Researcher: An exposed methionine, with a proline beside it, marks this site on ribosomal RNA small subunit methyltransferase D from Pseudomonadota.

The target sequence is: MKPGIRIIGGRFRGRKIPVPDCPGLRPTTDRVRETLFNWLMPRMHEARCLDAFAGSGALGFEALSRGANAVVMLEKDAKAHASLQRVAETLKRPELQIIKTDTCIYLAEASTAFDIIFLDPPYHAGLLESCLAHIEKNRLLTAEGVLYVEAAAPLSPPAAFQVLREGRAGLSHYALWIWSR

The starting minibinder, of 68 residues, is: MIFYFYFEDEDGRRYRVRFELDPGSPEAEEQALALRLLIRMYKGLKAGYVTPEEFKRFLREYRIEVRQ

Predicted starting complex, target first:
Amino acid sequence: MKPGIRIIGGRFRGRKIPVPDCPGLRPTTDRVRETLFNWLMPRMHEARCLDAFAGSGALGFEALSRGANAVVMLEKDAKAHASLQRVAETLKRPELQIIKTDTCIYLAEASTAFDIIFLDPPYHAGLLESCLAHIEKNRLLTAEGVLYVEAAAPLSPPAAFQVLREGRAGLSHYALWIWSR
Amino acid sequence: MIFYFYFEDEDGRRYRVRFELDPGSPEAEEQALALRLLIRMYKGLKAGYVTPEEFKRFLREYRIEVRQ
């Protein structure tokens, strides 16, 4: 079993989250999560959040712990989804929704905007770009909302978005993007 | 317009935050965004999701006036 992760702040600080044994699942490090949520802090309270590639739930559970008003977590893999459900049962928070689905299918059909969207897709060409296209087309990010993006390669936002924050941790590149203009 | 926010840190020290918004200035939109972020941070502080240390850091990063 991979080393576990822990919730860093908020009402569930210190709670350990299992990391399911799934191919390609790589949870964001504690340092990156701490940096990310310091950046998000002015936008976190009462935010509606989407964890589009939830995995272990590191980002979605952290947002829930820090006062998000709604957290939707998407996970396609049955084992990872079951792990998320087990953690959710111990937290018993009505604002948390876990959906076993393909992220691109969900985004293509969604019509309700989020204040914060976490996009940490598994390494596949074109997946991040497809998600961004659906978010733009369906206006799934609120006017002042932010996207978190993570990749193993340098990131450049498409024209609809601009960089608010960016950073590196080892080989990982991560950023917060907002609507252009 | 001037907005005041009051908070207490973990040592019991009391602070006053002063935020000025000038609707007529060329910076009015930027000021309005900063005020909305400040209000959300303040609500998070009062709800227990933001520590006083985290709130002080936000004030410094946004260069928002604070007095003890």

How do they meet?

Modeller: The binder's two helices and the loop between them cover that methionine, target M41, and the target loop from P42 to H45. All structures and outcomes here are computed predictions, untested by experiment. Each candidate is compared with the template, meaning the best design so far.

Researcher: Binder R36, in the first helix, forms a salt bridge with target E144. What does R36N do?

Modeller: Predicted binding is sharply reduced, and the candidate has no reliable placement on the target. Asparagine is short and neutral, so it probably cannot replace the charge pairing. R36 stays.

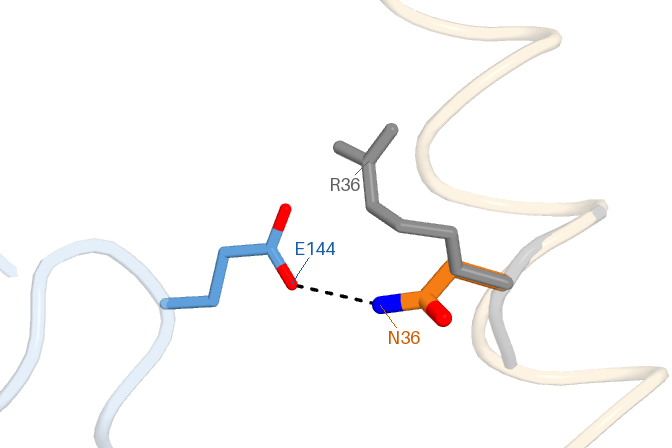
R36N near target E144, with the old side chain gray, the new one orange and the target's residues blue. Dashes in these pictures mark polar contacts in a single prediction; the text follows the consensus of the predictions, so the two can differ.

Researcher: And E27D, in a binder loop with no persistent target contact?

Modeller: Predicted binding is essentially unchanged. Aspartate keeps the charge and likewise finds no lasting partner. The template keeps E27.

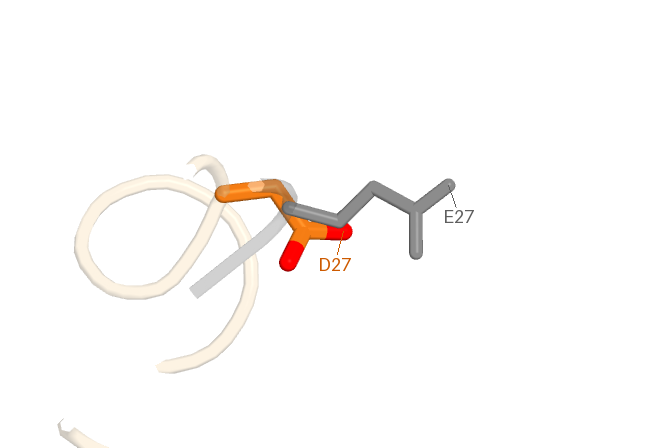
E27D, with no target residue near enough to draw.

Researcher: Binder F58, in the second helix, rests against target P42. How does F58Y fare?

Modeller: It ranks better and becomes the template. Tyrosine keeps the ring against P42. Elsewhere, binder Y62 gains a hydrogen bond to target R165, while binder R40 loses contact with P42. The added hydroxyl has no evident partner, so the benefit may come from a small shift in how the binder sits.

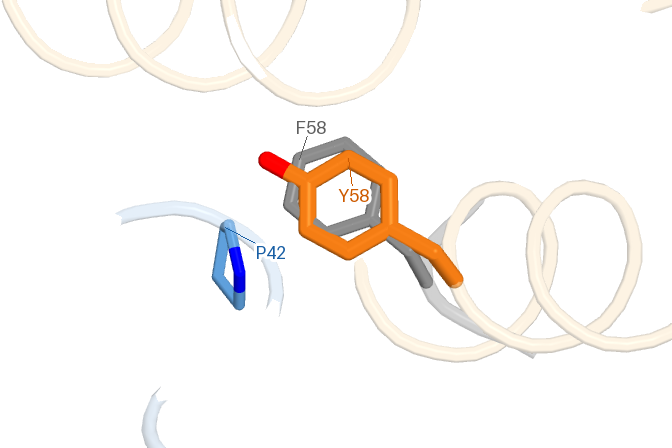
F58Y beside target P42.

Researcher: Binder L37, in the first helix, lies against target P42 and R43. What about L37F?

Modeller: That is a large predicted loss, so leucine stays. No dependable complex emerges; perhaps the rigid ring fits this stretch of target loop less well than a branched side chain.

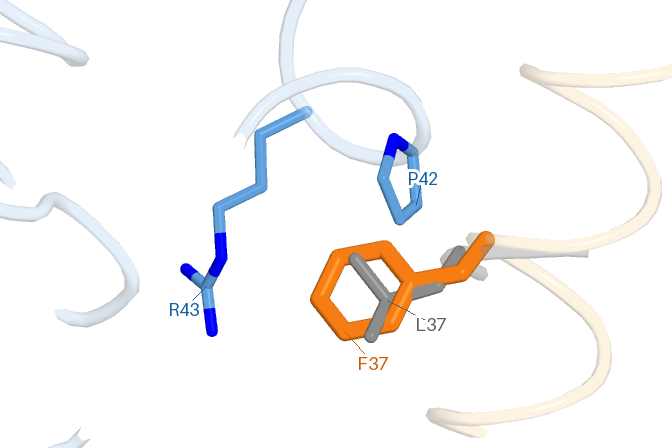
L37F with target P42 and R43.

Researcher: Binder V50, in the loop between the helices, touches target M41. What happens with V50W?

Modeller: This candidate ranks far worse and is set aside. Its position on the target is uncertain, but a plausible reading is that the bulky indole lacks room among this template's side chains.

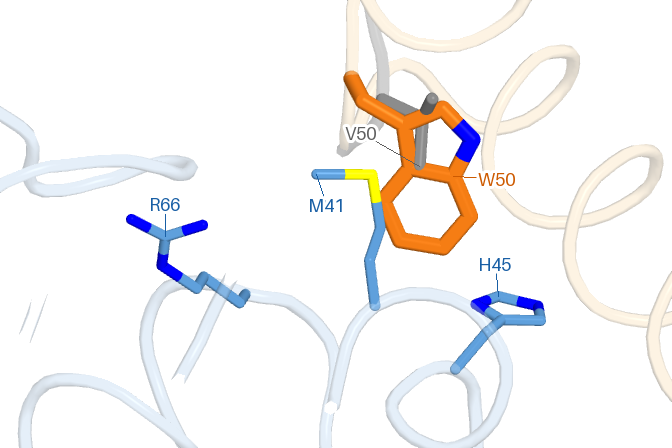
V50W with target M41, H45 and R66.

Researcher: Back at binder L37, against target P42 and R43, what does L37W give?

Modeller: It is expected to be a much weaker binder, and it has no well-defined docking. Together with the phenylalanine result, that suggests a space unsuited to aromatic bulk. The template stands.

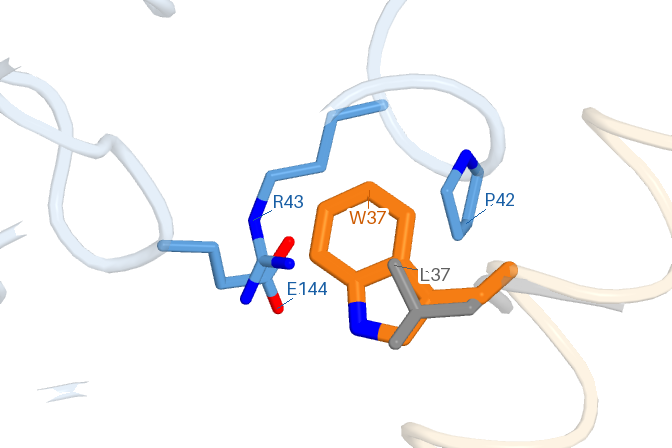
L37W with target P42, R43 and E144.

Researcher: Binder loop residue Y49 hydrogen-bonds to target R11 and nestles against R11, H45, S65, R66 and G67. How about Y49W?

Modeller: The swap is predicted to be severely damaging, so Y49 remains. There is no trustworthy arrangement to inspect. Tryptophan is still aromatic, but it drops the hydroxyl and enlarges the ring, either of which could upset a close fit.

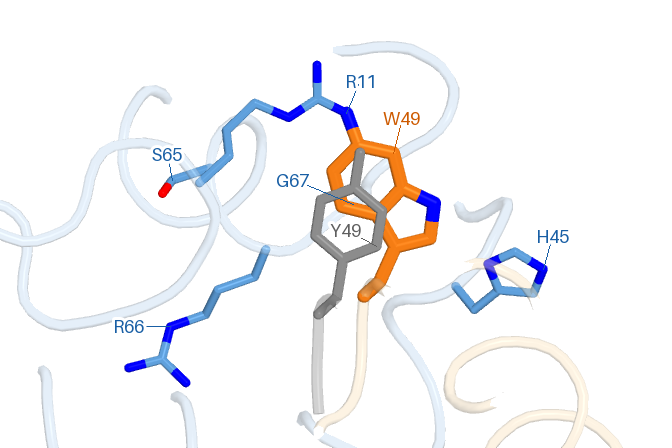
Y49W among target R11, H45, S65, R66 and G67.

Researcher: Binder A47, in the first helix, only grazes target H45. What follows from A47T?

Modeller: A large predicted loss, with no settled binding mode, and alanine is kept. So faint a contact hardly explains it. Threonine branches close to the backbone and may strain the helix or crowd its neighbours.

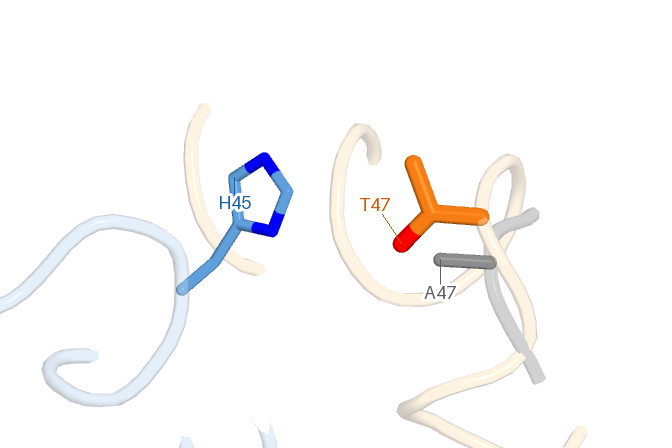
A47T near target H45.

Researcher: In the same helix, binder L33 leans on target E144. And L33A?

Modeller: Predicted binding is greatly reduced, and leucine stays. The candidate cannot be placed with confidence. Leucine may support the glutamate's hydrocarbon stem and shelter its salt bridge with binder R36, which alanine would be too small to do.

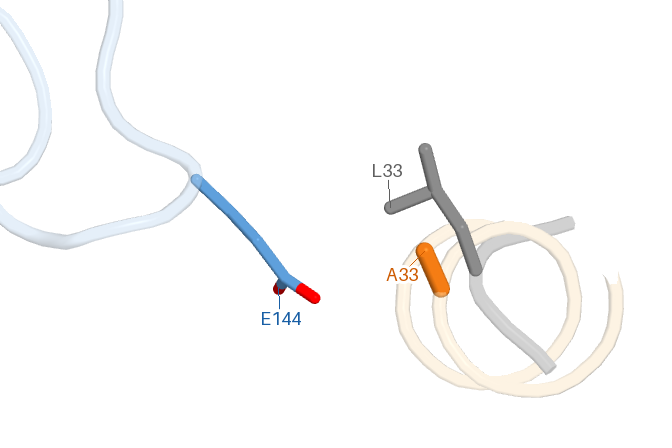
L33A near target E144.

Researcher: The binder has its own M41, in the first helix, touching target M41 and P42. What does M41A do there?

Modeller: It brings a large predicted gain and joins F58Y in the template. Alanine still touches both target residues. Binder Y58 now reaches target M41, binder E54 loses contact with it, and binder R57 gains a hydrogen bond to target N38. Removing the long side chain probably lets the target's methionine settle more snugly between the helices.

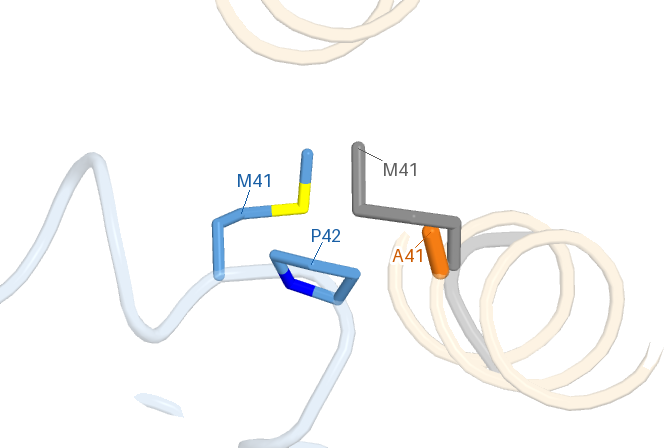
Binder M41A facing target M41 and P42.

Researcher: Binder R40, in the first helix, hydrogen-bonds to the backbone of target R43 and lies along R43 and H45. How does R40A compare?

Modeller: It ranks far worse and is dropped. Alanine merely brushes target P42 and H45. It lacks both arginine's reach and its side-chain hydrogen-bond donors, which likely accounts for the loss.

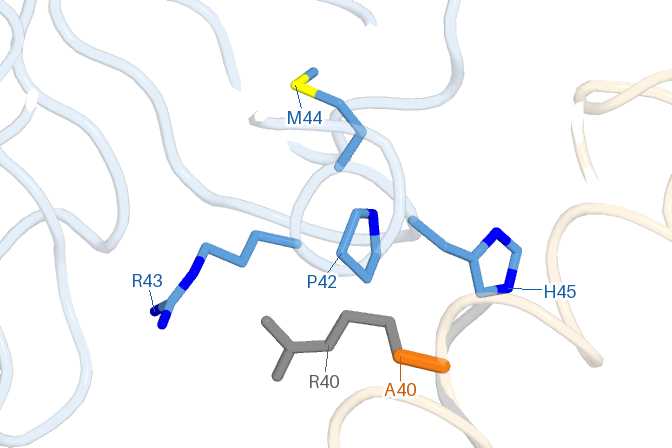
R40A with target P42, R43, M44 and H45.

Researcher: What about R36H, at the binder arginine paired with target E144?

Modeller: That is predicted to be highly damaging, so R36 is retained. Histidine scarcely reaches E144, while binder R40 trades its packing against target H45 for a hydrogen bond to that residue's backbone. As with asparagine, a shorter, mostly uncharged side chain seems unable to sustain the salt bridge.

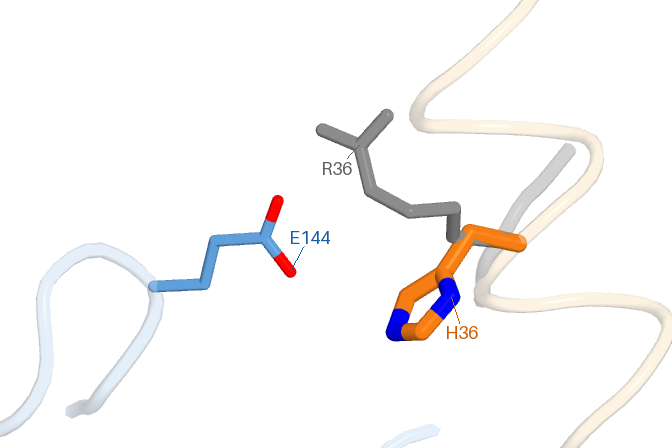
R36H near target E144.

Researcher: And R40W, where the binder's arginine bonds to the target R43 backbone and contacts R43 and H45?

Modeller: The candidate is expected to be a far weaker binder and is not kept. No convincing complex is predicted. With both alanine and tryptophan disfavored, the position probably needs arginine's flexible length and polar tip, which bulk cannot replace.

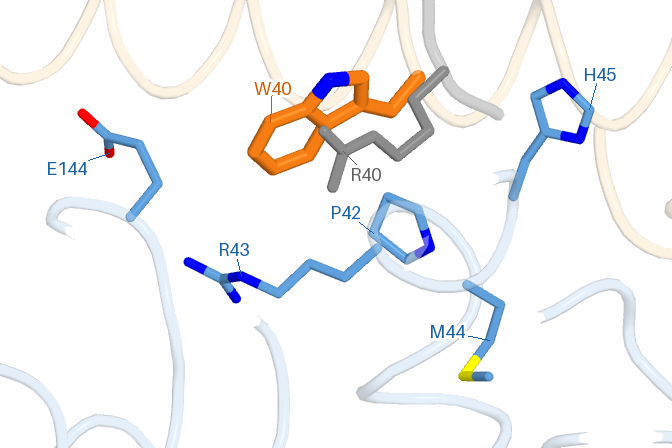
R40W with target P42, R43, M44, H45 and E144.

Researcher: Binder E65 sits in a loop without a lasting target contact. What does E65D change?

Modeller: The swap is predicted to be tolerated, ranking about level. Aspartate does not engage the target either, so the shortening presumably matters little. The template keeps E65.

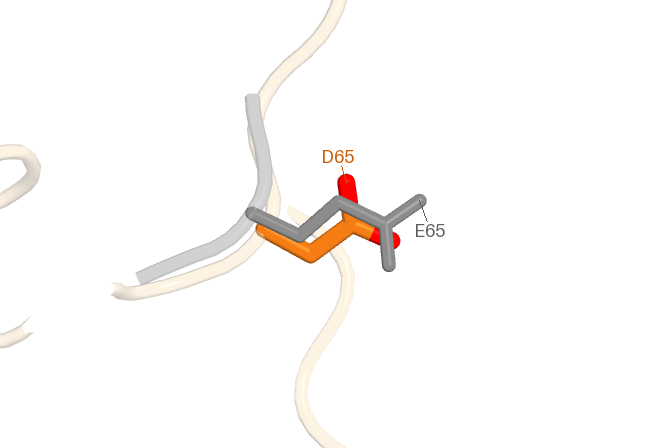
E65D, with no target residue within drawing range.

Researcher: How does L37N fare, at the binder leucine that meets target P42 and R43?

Modeller: Predicted binding is heavily reduced, with no clear docked position, and L37 stays. A polar amide is probably a poor partner for proline's ring. Taken with the aromatic swaps, this suggests that both leucine's shape and its nonpolar character matter.

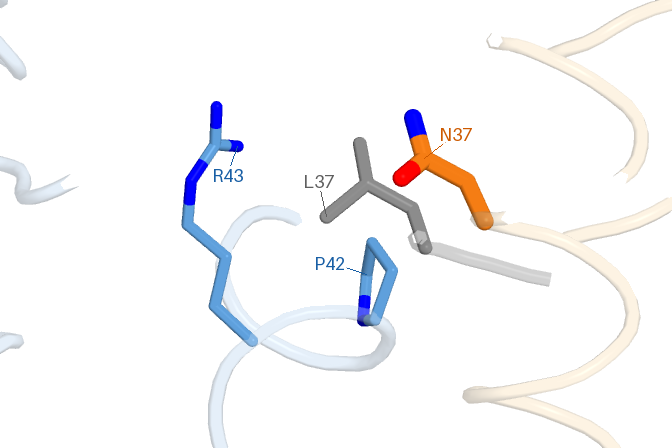
L37N with target P42 and R43.

Researcher: Binder V50 still touches target M41. What does V50W do on the present template?

Modeller: Here it is predicted to be advantageous, and it is carried forward. Tryptophan spreads over target F37, M41, M44 and R66. Target R66 also gains a backbone hydrogen bond with binder Y49 and a salt bridge with binder E54, while binder R57 loses its hydrogen bond to target N38.

The same swap ranks far worse on the earlier template, and the only difference is binder M41A. The likely explanation is that trimming the methionine leaves room for the indole to reach this largely hydrophobic patch.

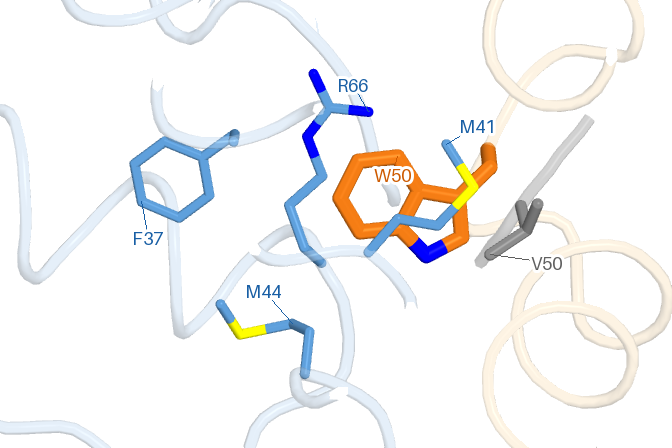
V50W with target F37, M41, M44 and R66.

Researcher: Which design is best overall?

Modeller: The one combining F58Y, M41A and V50W. It ranks far better than the start, and its interface is predicted with confidence.

Its sequence is: MIFYFYFEDEDGRRYRVRFELDPGSPEAEEQALALRLLIRAYKGLKAGYWTPEEFKRYLREYRIEVRQ

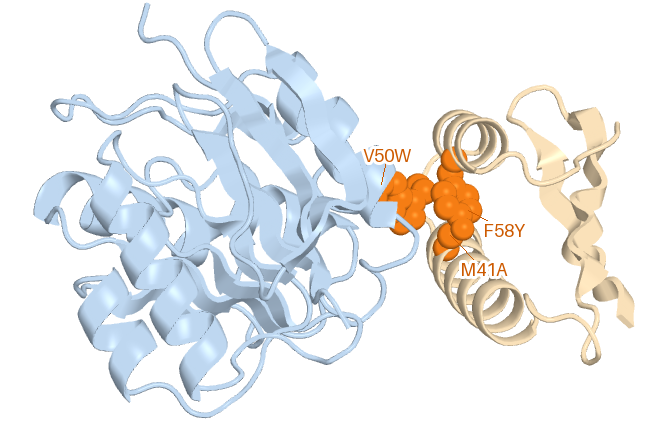
The whole final complex, with the target pale blue, the binder pale orange and the side chains changed by F58Y, M41A and V50W as orange spheres.

Researcher: So what does this target want from a binder?

Modeller: The predictions favor a closely fitted nonpolar surface around target M41 and P42: leucine at binder position 37, a small alanine at 41, tyrosine at 58, and tryptophan at 50, provided position 41 is trimmed.

Around that centre they favor long, positive side chains, with binder R36 pairing with target E144 and binder R40 bonding to the backbone of target R43 and H45. They also favor keeping binder L33, the small A47, and Y49 against target R11, R66 and G67. Binder E54 and Y62 add modelled polar links to target R66 and R165, though no swap tests them directly.

The changes to avoid, on these predictions, are shortening or neutralizing those arginines, putting aromatic or polar residues at 37, shrinking 33, and enlarging 47 or 49. Conservative swaps at loop positions 27 and 65 offer no predicted gain, while a large ring at 50 is favored only alongside the smaller side chain at 41.